# Mutating a helical minibinder against an Acidobacteriota histidine kinase

The starting design is a 78-residue minibinder that lays three helices against a histidine kinase from Acidobacteriota, possibly just one domain of it.

Target sequence: MSKPPADLPQFAPQYLAAIVQNADDAIVSKDLDSIVTSWNPAAARIFGYAADEMIGQSILRIVPLELAGEENEIVSRIRRGERIDHFETKRRRKDGTVIDVSLTISPIRDGGGTIIGASKIARDITEKKILERRTRRRSRKRVRREGRPKWFAA

Starting design: SEQEEAERRAMRRLRILARAMSFRSLERAFDLALRLHSQTSSPRQRRFLRRMYDAVERIYREKERRERRNGGGGRRRR

Co-folded model of the target and the binder:
């Protein structure tokens, strides 16, 4: 019934897009003017805006007003080719709720190496912060699945 | 070719994303790779998928090693 595009020449971009679509992390891209260029389903769940509400709009919609200067600093660092790793800050959902997030932000480059935007990955850490305040207990990382083949059984 | 360039761009982008993604999201990427592999008969797509899988696995293992050191050392990485 469905004809997956897997038989078309653009398989590599489709695989990457599917990884982004299936991620639990909010994965967002924007240009250097902070205009959103992609917005995955996790971003929609975490921030409350659908993709068609955000693509083409300023990322500042999800930035609390008092933190607006943060975006300028982020863009400045990205223009210099820097990454921002696990930066904890606050963002605002569509419904006005302020949430705690951990941001990792990297430059996006074109084929010639020129920086044209930024990739942002956000993890909602609100529940983590609540639990830390209540129990003062750190969660342990789970052991990864064993027996997973290094290569496919094909 | 256009396909080769697209594959190189996708690989570069994947490595950037995978370094930042949670273990859970990386595990979903592995599951997706298995599903897509079952849907294609293209040798080129199978080779590309193998490369992507291996790259994600390498990054996953690197992140695991980093977590073990943090449990022992407590130092930030640069």
């Amino acid at each position: 019934m469905s004809k997956p595009p897997a038989d078309l020449p653009q398989f590599a971009p489709q695989y990457l897009a599917a990884i982004v679509q299936n991620a639990d992390d909010a994965i967002v891209s924007k240009d250097l003017d902070s205009i959103v260029t992609s917005w995955n389903p996790a971003a929609a769940r975490i921030f409350g805006y659908a993709a068609d509400e955000m693509i083409g709009q300023s990322i500042l919609r999800i930035v609390p007003l008092e933190l607006a200067g943060e975006e300028n600093e982020i863009v400045s660092r990205i223009r210099r080719g820097e990454r921002i790793d696990h930066f904890e800050t606050k963002r605002r959902r569509k419904d006005g709720t302020v949430i705690d997030v951990s941001l990792t932000i990297s430059p996006i480059r074109d084929g010639g190496g020129t920086i044209i935007g930024a990739s942002k990955i956000a993890r909602d850490i609100t529940e983590k912060k609540i639990l830390e305040r209540r129990t003062r207990r750190r969660s342990r990382k789970r052991v990864r699945r064993e027996g997973r083949p290094k290569w496919f059984a094909a | 070719s256009e396909q080769e360039e697209a594959e190189r761009r996708a690989m570069r982008r994947l490595r950037i994303l995978a370094r930042a993604m949670s273990f859970r999201s990386l595990e979903r990427a592995f599951d997706l790779a298995l599903r897509l592999h079952s849907q294609t008969s293209s040798p080129r797509q199978r080779r590309f998928l193998r490369r992507m899988y291996d790259a994600v696995e390498r990054i996953y293992r690197e992140k695991e090693r980093r977590e073990r050191r943090n449990g022992g050392g407590g130092r930030r990485r640069r």

Binder helix 1 runs across target Ala12, Leu16 and Ile121. The following loop and the start of helix 2 make polar contacts with target Asp24 and Asp25, while helices 2 and 3 gather around target Tyr15. Nothing here is measured: the structures and all changes in binding come from a model.

## Step 1: R35W

Binder Arg35, in helix 2, only grazes target Asn22. With tryptophan there, computed binding goes down sharply. The new ring finds no lasting partner, the binder shifts, and its Phe48 leaves target Tyr15. The bulk may disturb neighboring packing.

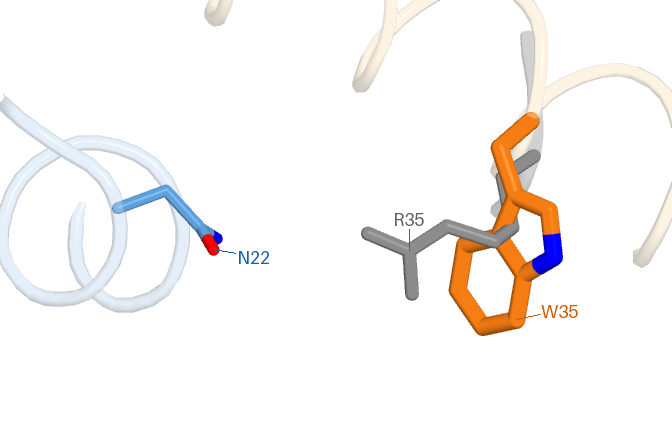
R35W beside target Asn22, with the old side chain gray, the new one orange and the target blue. In every panel, a dashed line is a polar contact in that particular model; only those that persist from model to model count as bonds in the text.

## Step 2: A10W+M21Y

Binder Ala10, in helix 1, rests against target Ala12 and Leu16, and loop residue Met21 against target Ile19. Computed binding falls a long way, and the model cannot place the binder reliably. Either larger ring could be crowding the interface.

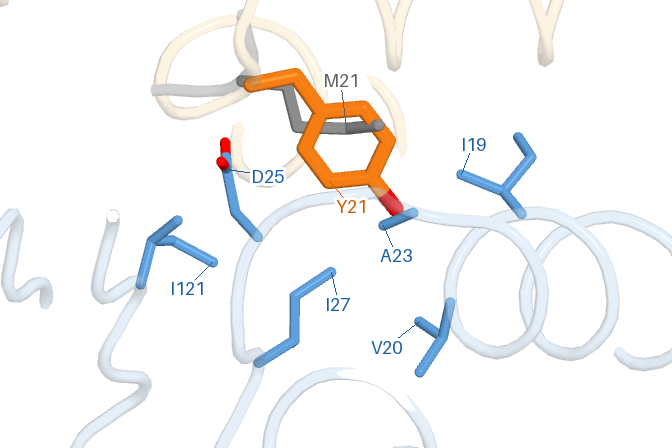
M21Y among target Ile19, Val20, Ala23, Asp25, Ile27 and Ile121.

## Step 3: I16T+R78A

Binder Ile16, in helix 1, brushes target Arg83 and Ser106, while the binder's terminal Arg78 has no stable contact. Computed binding goes up, and both mutations are carried forward.

Thr16 still skims target Ser106, but the binder resettles. Its Ser22 meets target Arg123 and its Arg28 hydrogen-bonds to target Asn22, while its Met21 and Leu32 leave target Ile19 and Tyr15, respectively. The benefit may be indirect, and neither mutation can be credited alone.

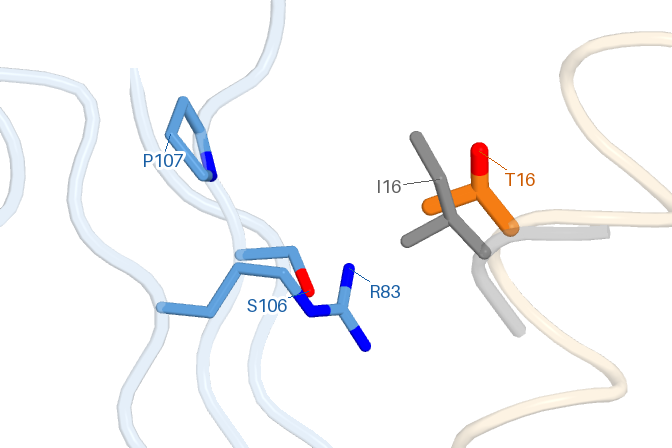
I16T near target Arg83, Ser106 and Pro107.

## Step 4: L17D+T40V

Binder Leu17, in helix 1, lies against Ile121 on a target strand, and loop residue Thr40 lightly contacts target Tyr15. The pair sends computed binding far below the best design so far, leaving no dependable pose. Putting a carboxylate on a hydrophobic surface is the likelier cause, though Val40 may contribute.

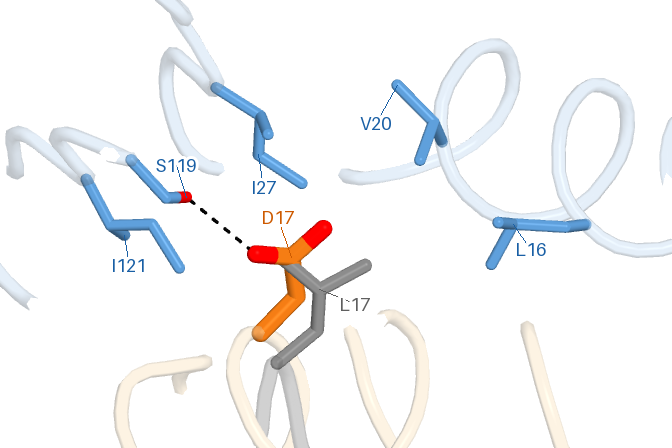
L17D facing target Leu16, Val20, Ile27, Ser119 and Ile121.

## Step 5: A10T+L17D

In the best design so far, binder Ala10 contacts target Ala12, and binder Leu17 contacts target Ile121. Again, computed binding drops steeply.

Thr10 reaches target Ala12 and Leu16, and Asp17 hydrogen-bonds to target Ser119 while staying against Ile121. The shifted binder loses contacts with target Asn22. The new hydrogen bond probably cannot repay the cost of stripping water from aspartate.

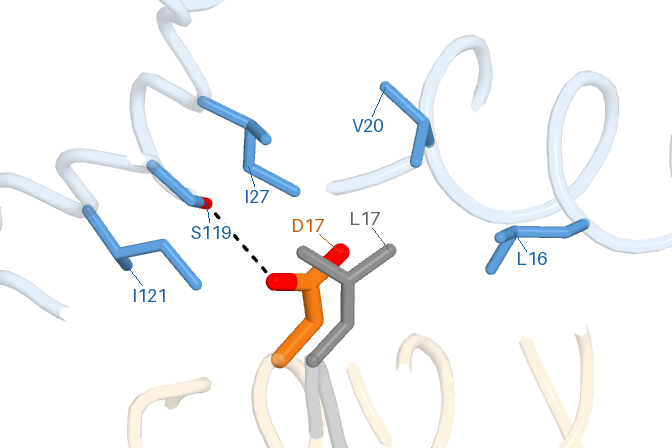
L17D with target Ser119, Ile121 and nearby hydrophobic residues.

## Step 6: L17E

This time binder Leu17, the partner of target Ile121, changes alone. Computed binding goes down heavily, and no trustworthy placement emerges. Glutamate's extra reach does not make an acid acceptable, which suggests that this site needs a nonpolar side chain.

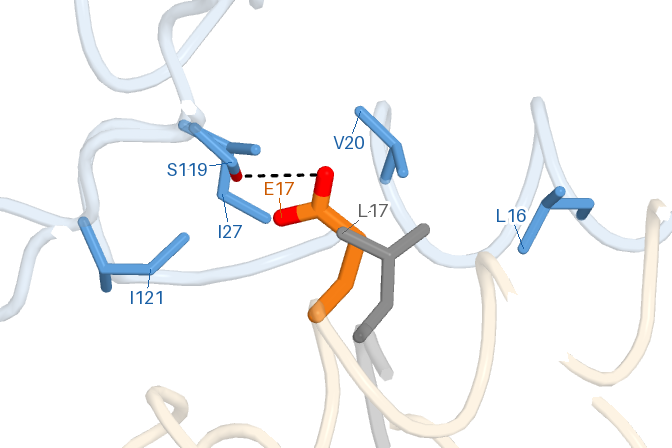
L17E among target Leu16, Val20, Ile27, Ser119 and Ile121.

## Step 7: L14I+L49G

Binder Leu14, in helix 1, covers target Leu16 and Ile19, and Leu49, in helix 3, leans on target Tyr15. The result is a large fall in computed binding.

Ile14 keeps both partners, but Gly49 hardly reaches the tyrosine, and the binder shifts. Glycine removes packing and tends to destabilize helices, although isoleucine's different shape could also matter.

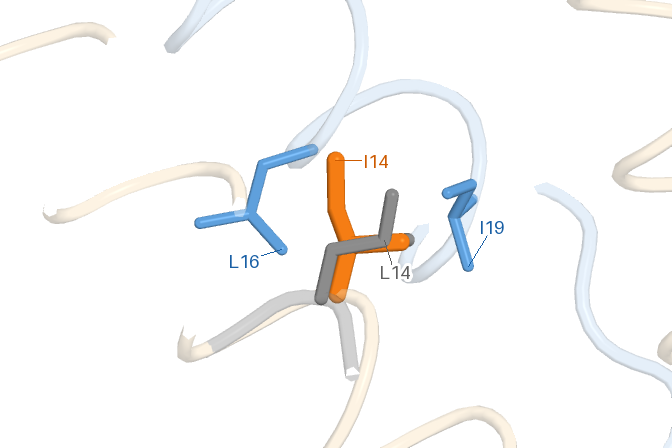
L14I against target Leu16 and Ile19.

## Step 8: Q3E+F30Y

Binder Gln3, early in helix 1, touches target Pro9 and hydrogen-bonds to its backbone. Binder Phe30, in helix 2, has no regular partner. Computed binding stays about level, and the pair is not kept.

Glu3 retains the proline contact without the hydrogen bond, and Tyr30 remains unengaged. Binder Arg28 also loses hydrogen bonds to target Asn22, so those bonds appear dispensable.

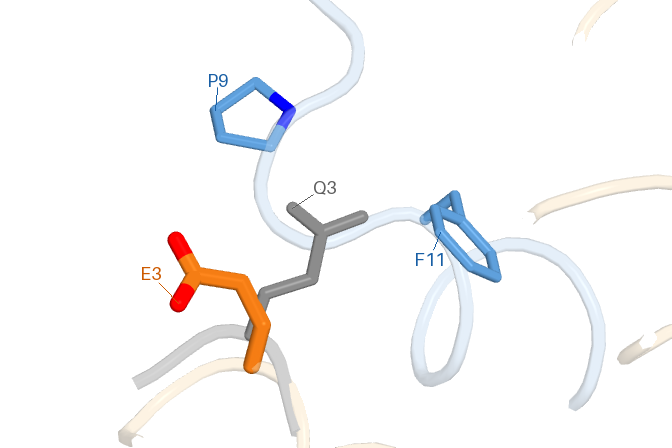
Q3E near target Pro9 and Phe11.

## Step 9: L32F+G73A

Binder Leu32, in helix 2, nestles against target Ala18, Ile19 and Asn22, while Gly73 in the binder's tail makes no lasting contact. Computed binding goes down by a wide margin.

Phe32 loses target Ile19, and in the altered pose binder Ser25 loses its bond to the backbone of target Asp25. The ring probably fits less well than leucine, though it is not tested alone.

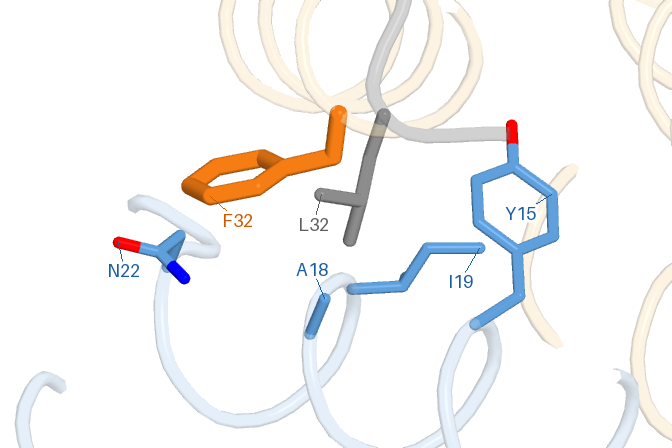
L32F beside target Tyr15, Ala18, Ile19 and Asn22.

## Step 10: L14V+R19Y

In binder helix 1, Leu14 spans target Leu16 and Ile19, whereas Arg19 has no consistent partner. These mutations pull computed binding down substantially.

The binder shifts, with Val14 reaching only target Ile19 and Tyr19 just grazing target His86. Valine may be too short here, but the tyrosine's share is unknown.

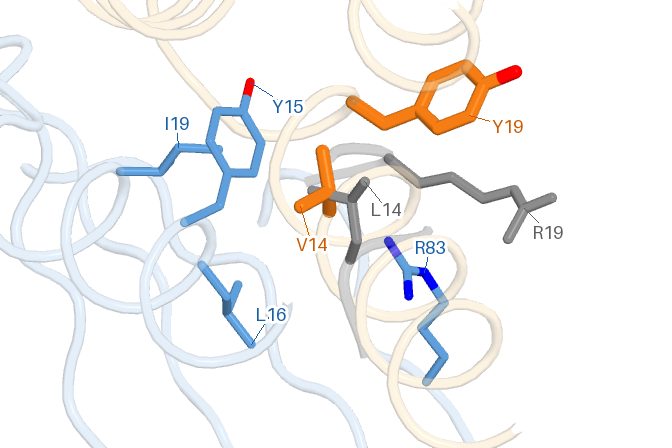
L14V+R19Y with target Tyr15, Leu16, Ile19 and Arg83.

## Step 11: A29S+D31N

In binder helix 2, Ala29 sits at the edge of target Ile19, and Asp31 has no steady contact at this stage. Computed binding ends up much lower.

Ser29 brushes target Tyr15 and Ile19, Asn31 stays unengaged, and the repositioned binder loses contacts with target Asn22. A hydroxyl beside hydrophobic residues may be costly, but the contacts do not clearly explain so large a loss.

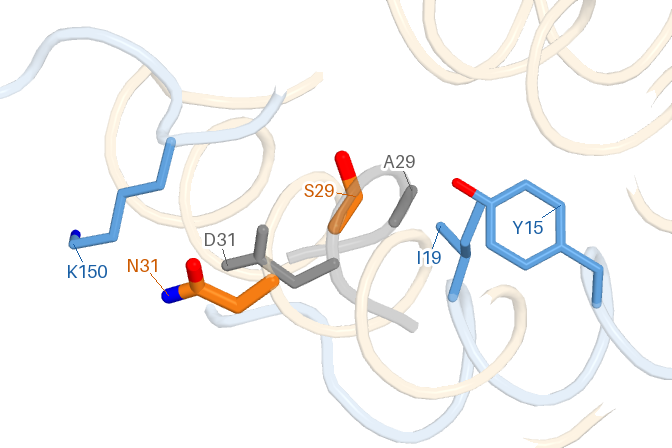
A29S+D31N with target Tyr15, Ile19 and Lys150.

## Step 12: A10T

Binder Ala10, next to target Ala12, now changes by itself. Computed binding is essentially unchanged, so alanine stays.

Thr10 adds target Leu16, while a shift separates binder Leu32 from target Asn22 and binder Met52 from target Ile19. Since threonine is tolerated, L17D probably accounts for the loss in step 5.

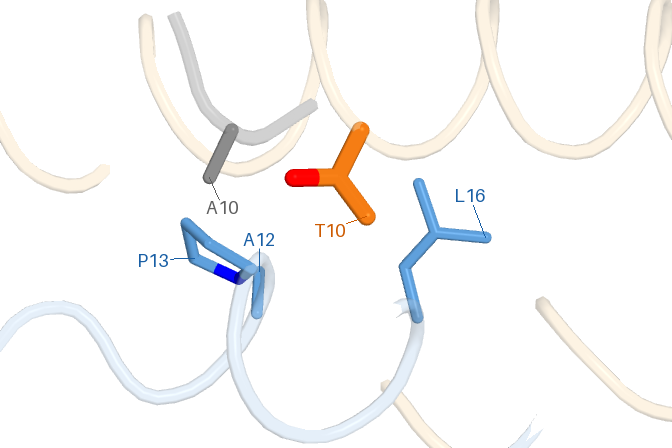
A10T beside target Ala12, Pro13 and Leu16.

## Step 13: E7N+S25D

Binder Glu7, in helix 1, contacts target Phe11 and Ala12. Binder Ser25, in helix 2, touches target Ala23 and hydrogen-bonds to the Asp24 and Asp25 backbone and the Asp25 side chain. Computed binding plunges.

Asn7 keeps its partners and adds bonds to the target backbone. The new binder aspartate, however, sits close to both target aspartates, and binder Ser22 loses its bonds to target Asp25 as the pose moves. Charge repulsion is the likely cause.

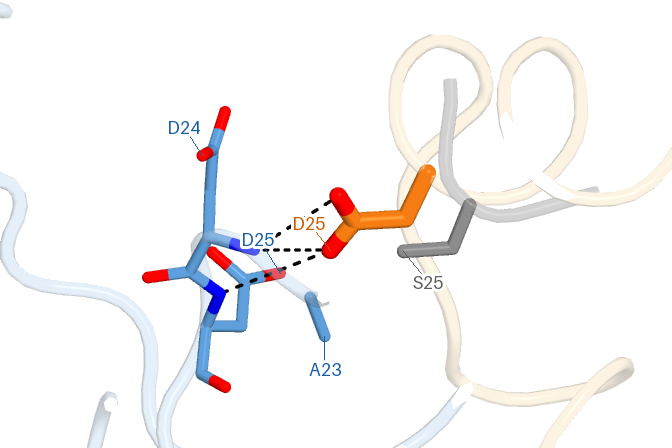
S25D facing target Ala23, Asp24 and Asp25.

## Step 14: A10L+L26F

Binder Ala10 abuts target Ala12, while Leu26, in binder helix 2, has no persistent target contact. Computed binding goes far down, and the binder's placement becomes uncertain. Together with step 2, this suggests limited room at position 10, although both steps include another mutation.

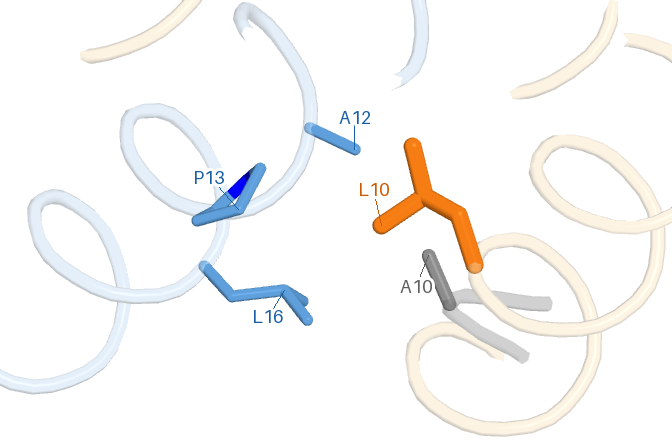
A10L beside target Ala12, Pro13 and Leu16.

## Step 15: A33I

Binder Ala33, in helix 2, makes no stable target contact in the best design so far. With isoleucine, computed binding goes up, and the mutation is kept.

Ile33 reaches target Ile19, probably filling hydrophobic space that alanine leaves empty. The gain comes despite binder Arg61 now lying near the like-charged target Arg145.

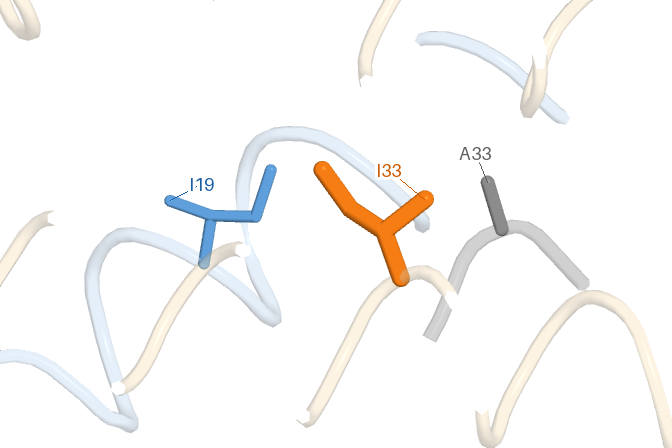
A33I next to target Ile19.

## Step 16: F30M+Q45E

Binder Phe30 now rests on target Arg145. Binder Gln45, in helix 3, contacts target Phe11 and Tyr15 and hydrogen-bonds to the latter. Computed binding holds roughly steady, and neither mutation is adopted.

Both replacements preserve these contacts, although binder Ser25 slips off target Ala23. Methionine plausibly supplies similar packing, and glutamate can still accept a bond from the tyrosine hydroxyl.

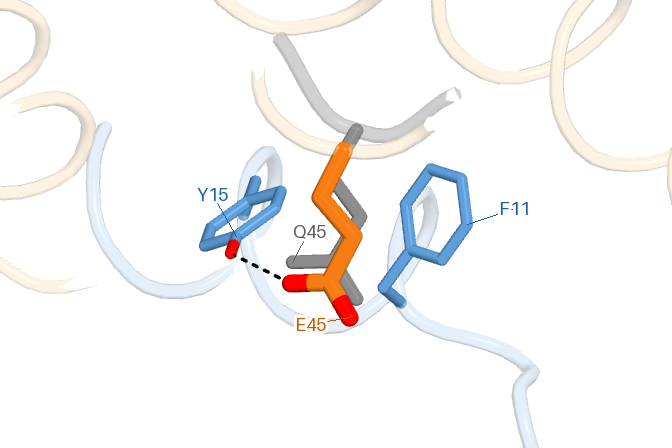
Q45E with target Phe11 and Tyr15.

## The final design and what this target wants

The best design overall carries I16T+A33I+R78A. Its computed binding is higher than the starting design's, and its interface is predicted with confidence.

Final sequence: SEQEEAERRAMRRLRTLARAMSFRSLERAFDLILRLHSQTSSPRQRRFLRRMYDAVERIYREKERRERRNGGGGRRRA

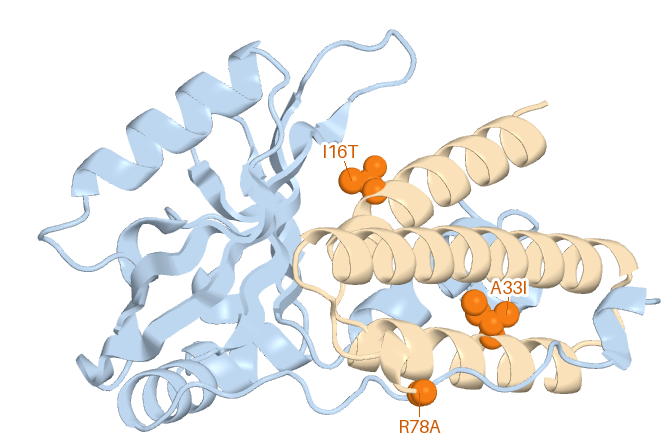
The final complex, with the target pale blue, the binder pale orange and side chains that differ from the start as orange spheres.

The predictions favor a closely fitted hydrophobic center. That means leucine at binder positions 14 and 32 against the target helix bearing Leu16 and Ile19, leucine at 17 against target Ile121, and isoleucine at 33 reaching target Ile19, the only gain traced to a single mutation. Binder Leu36, Phe48, Leu49 and Met52 surround target Tyr15, and binder position 10 appears to suit a small residue such as alanine or threonine.

Around that center, the modelled interface uses small neutral hydrogen-bonders, binder Ser22 and Ser25, at the target's acidic loop. Binder Asp54 and Glu57 also form salt bridges with target Arg148, though no step tests them.

The predictions argue most directly against an acid at binder position 17. Paired mutations also suggest avoiding an acid at 25, bulk at 10, an aromatic ring at 32 and shorter side chains at 14 or 49. Tryptophan at 35 fares poorly even alone, so added size seems to help only where there is space to fill.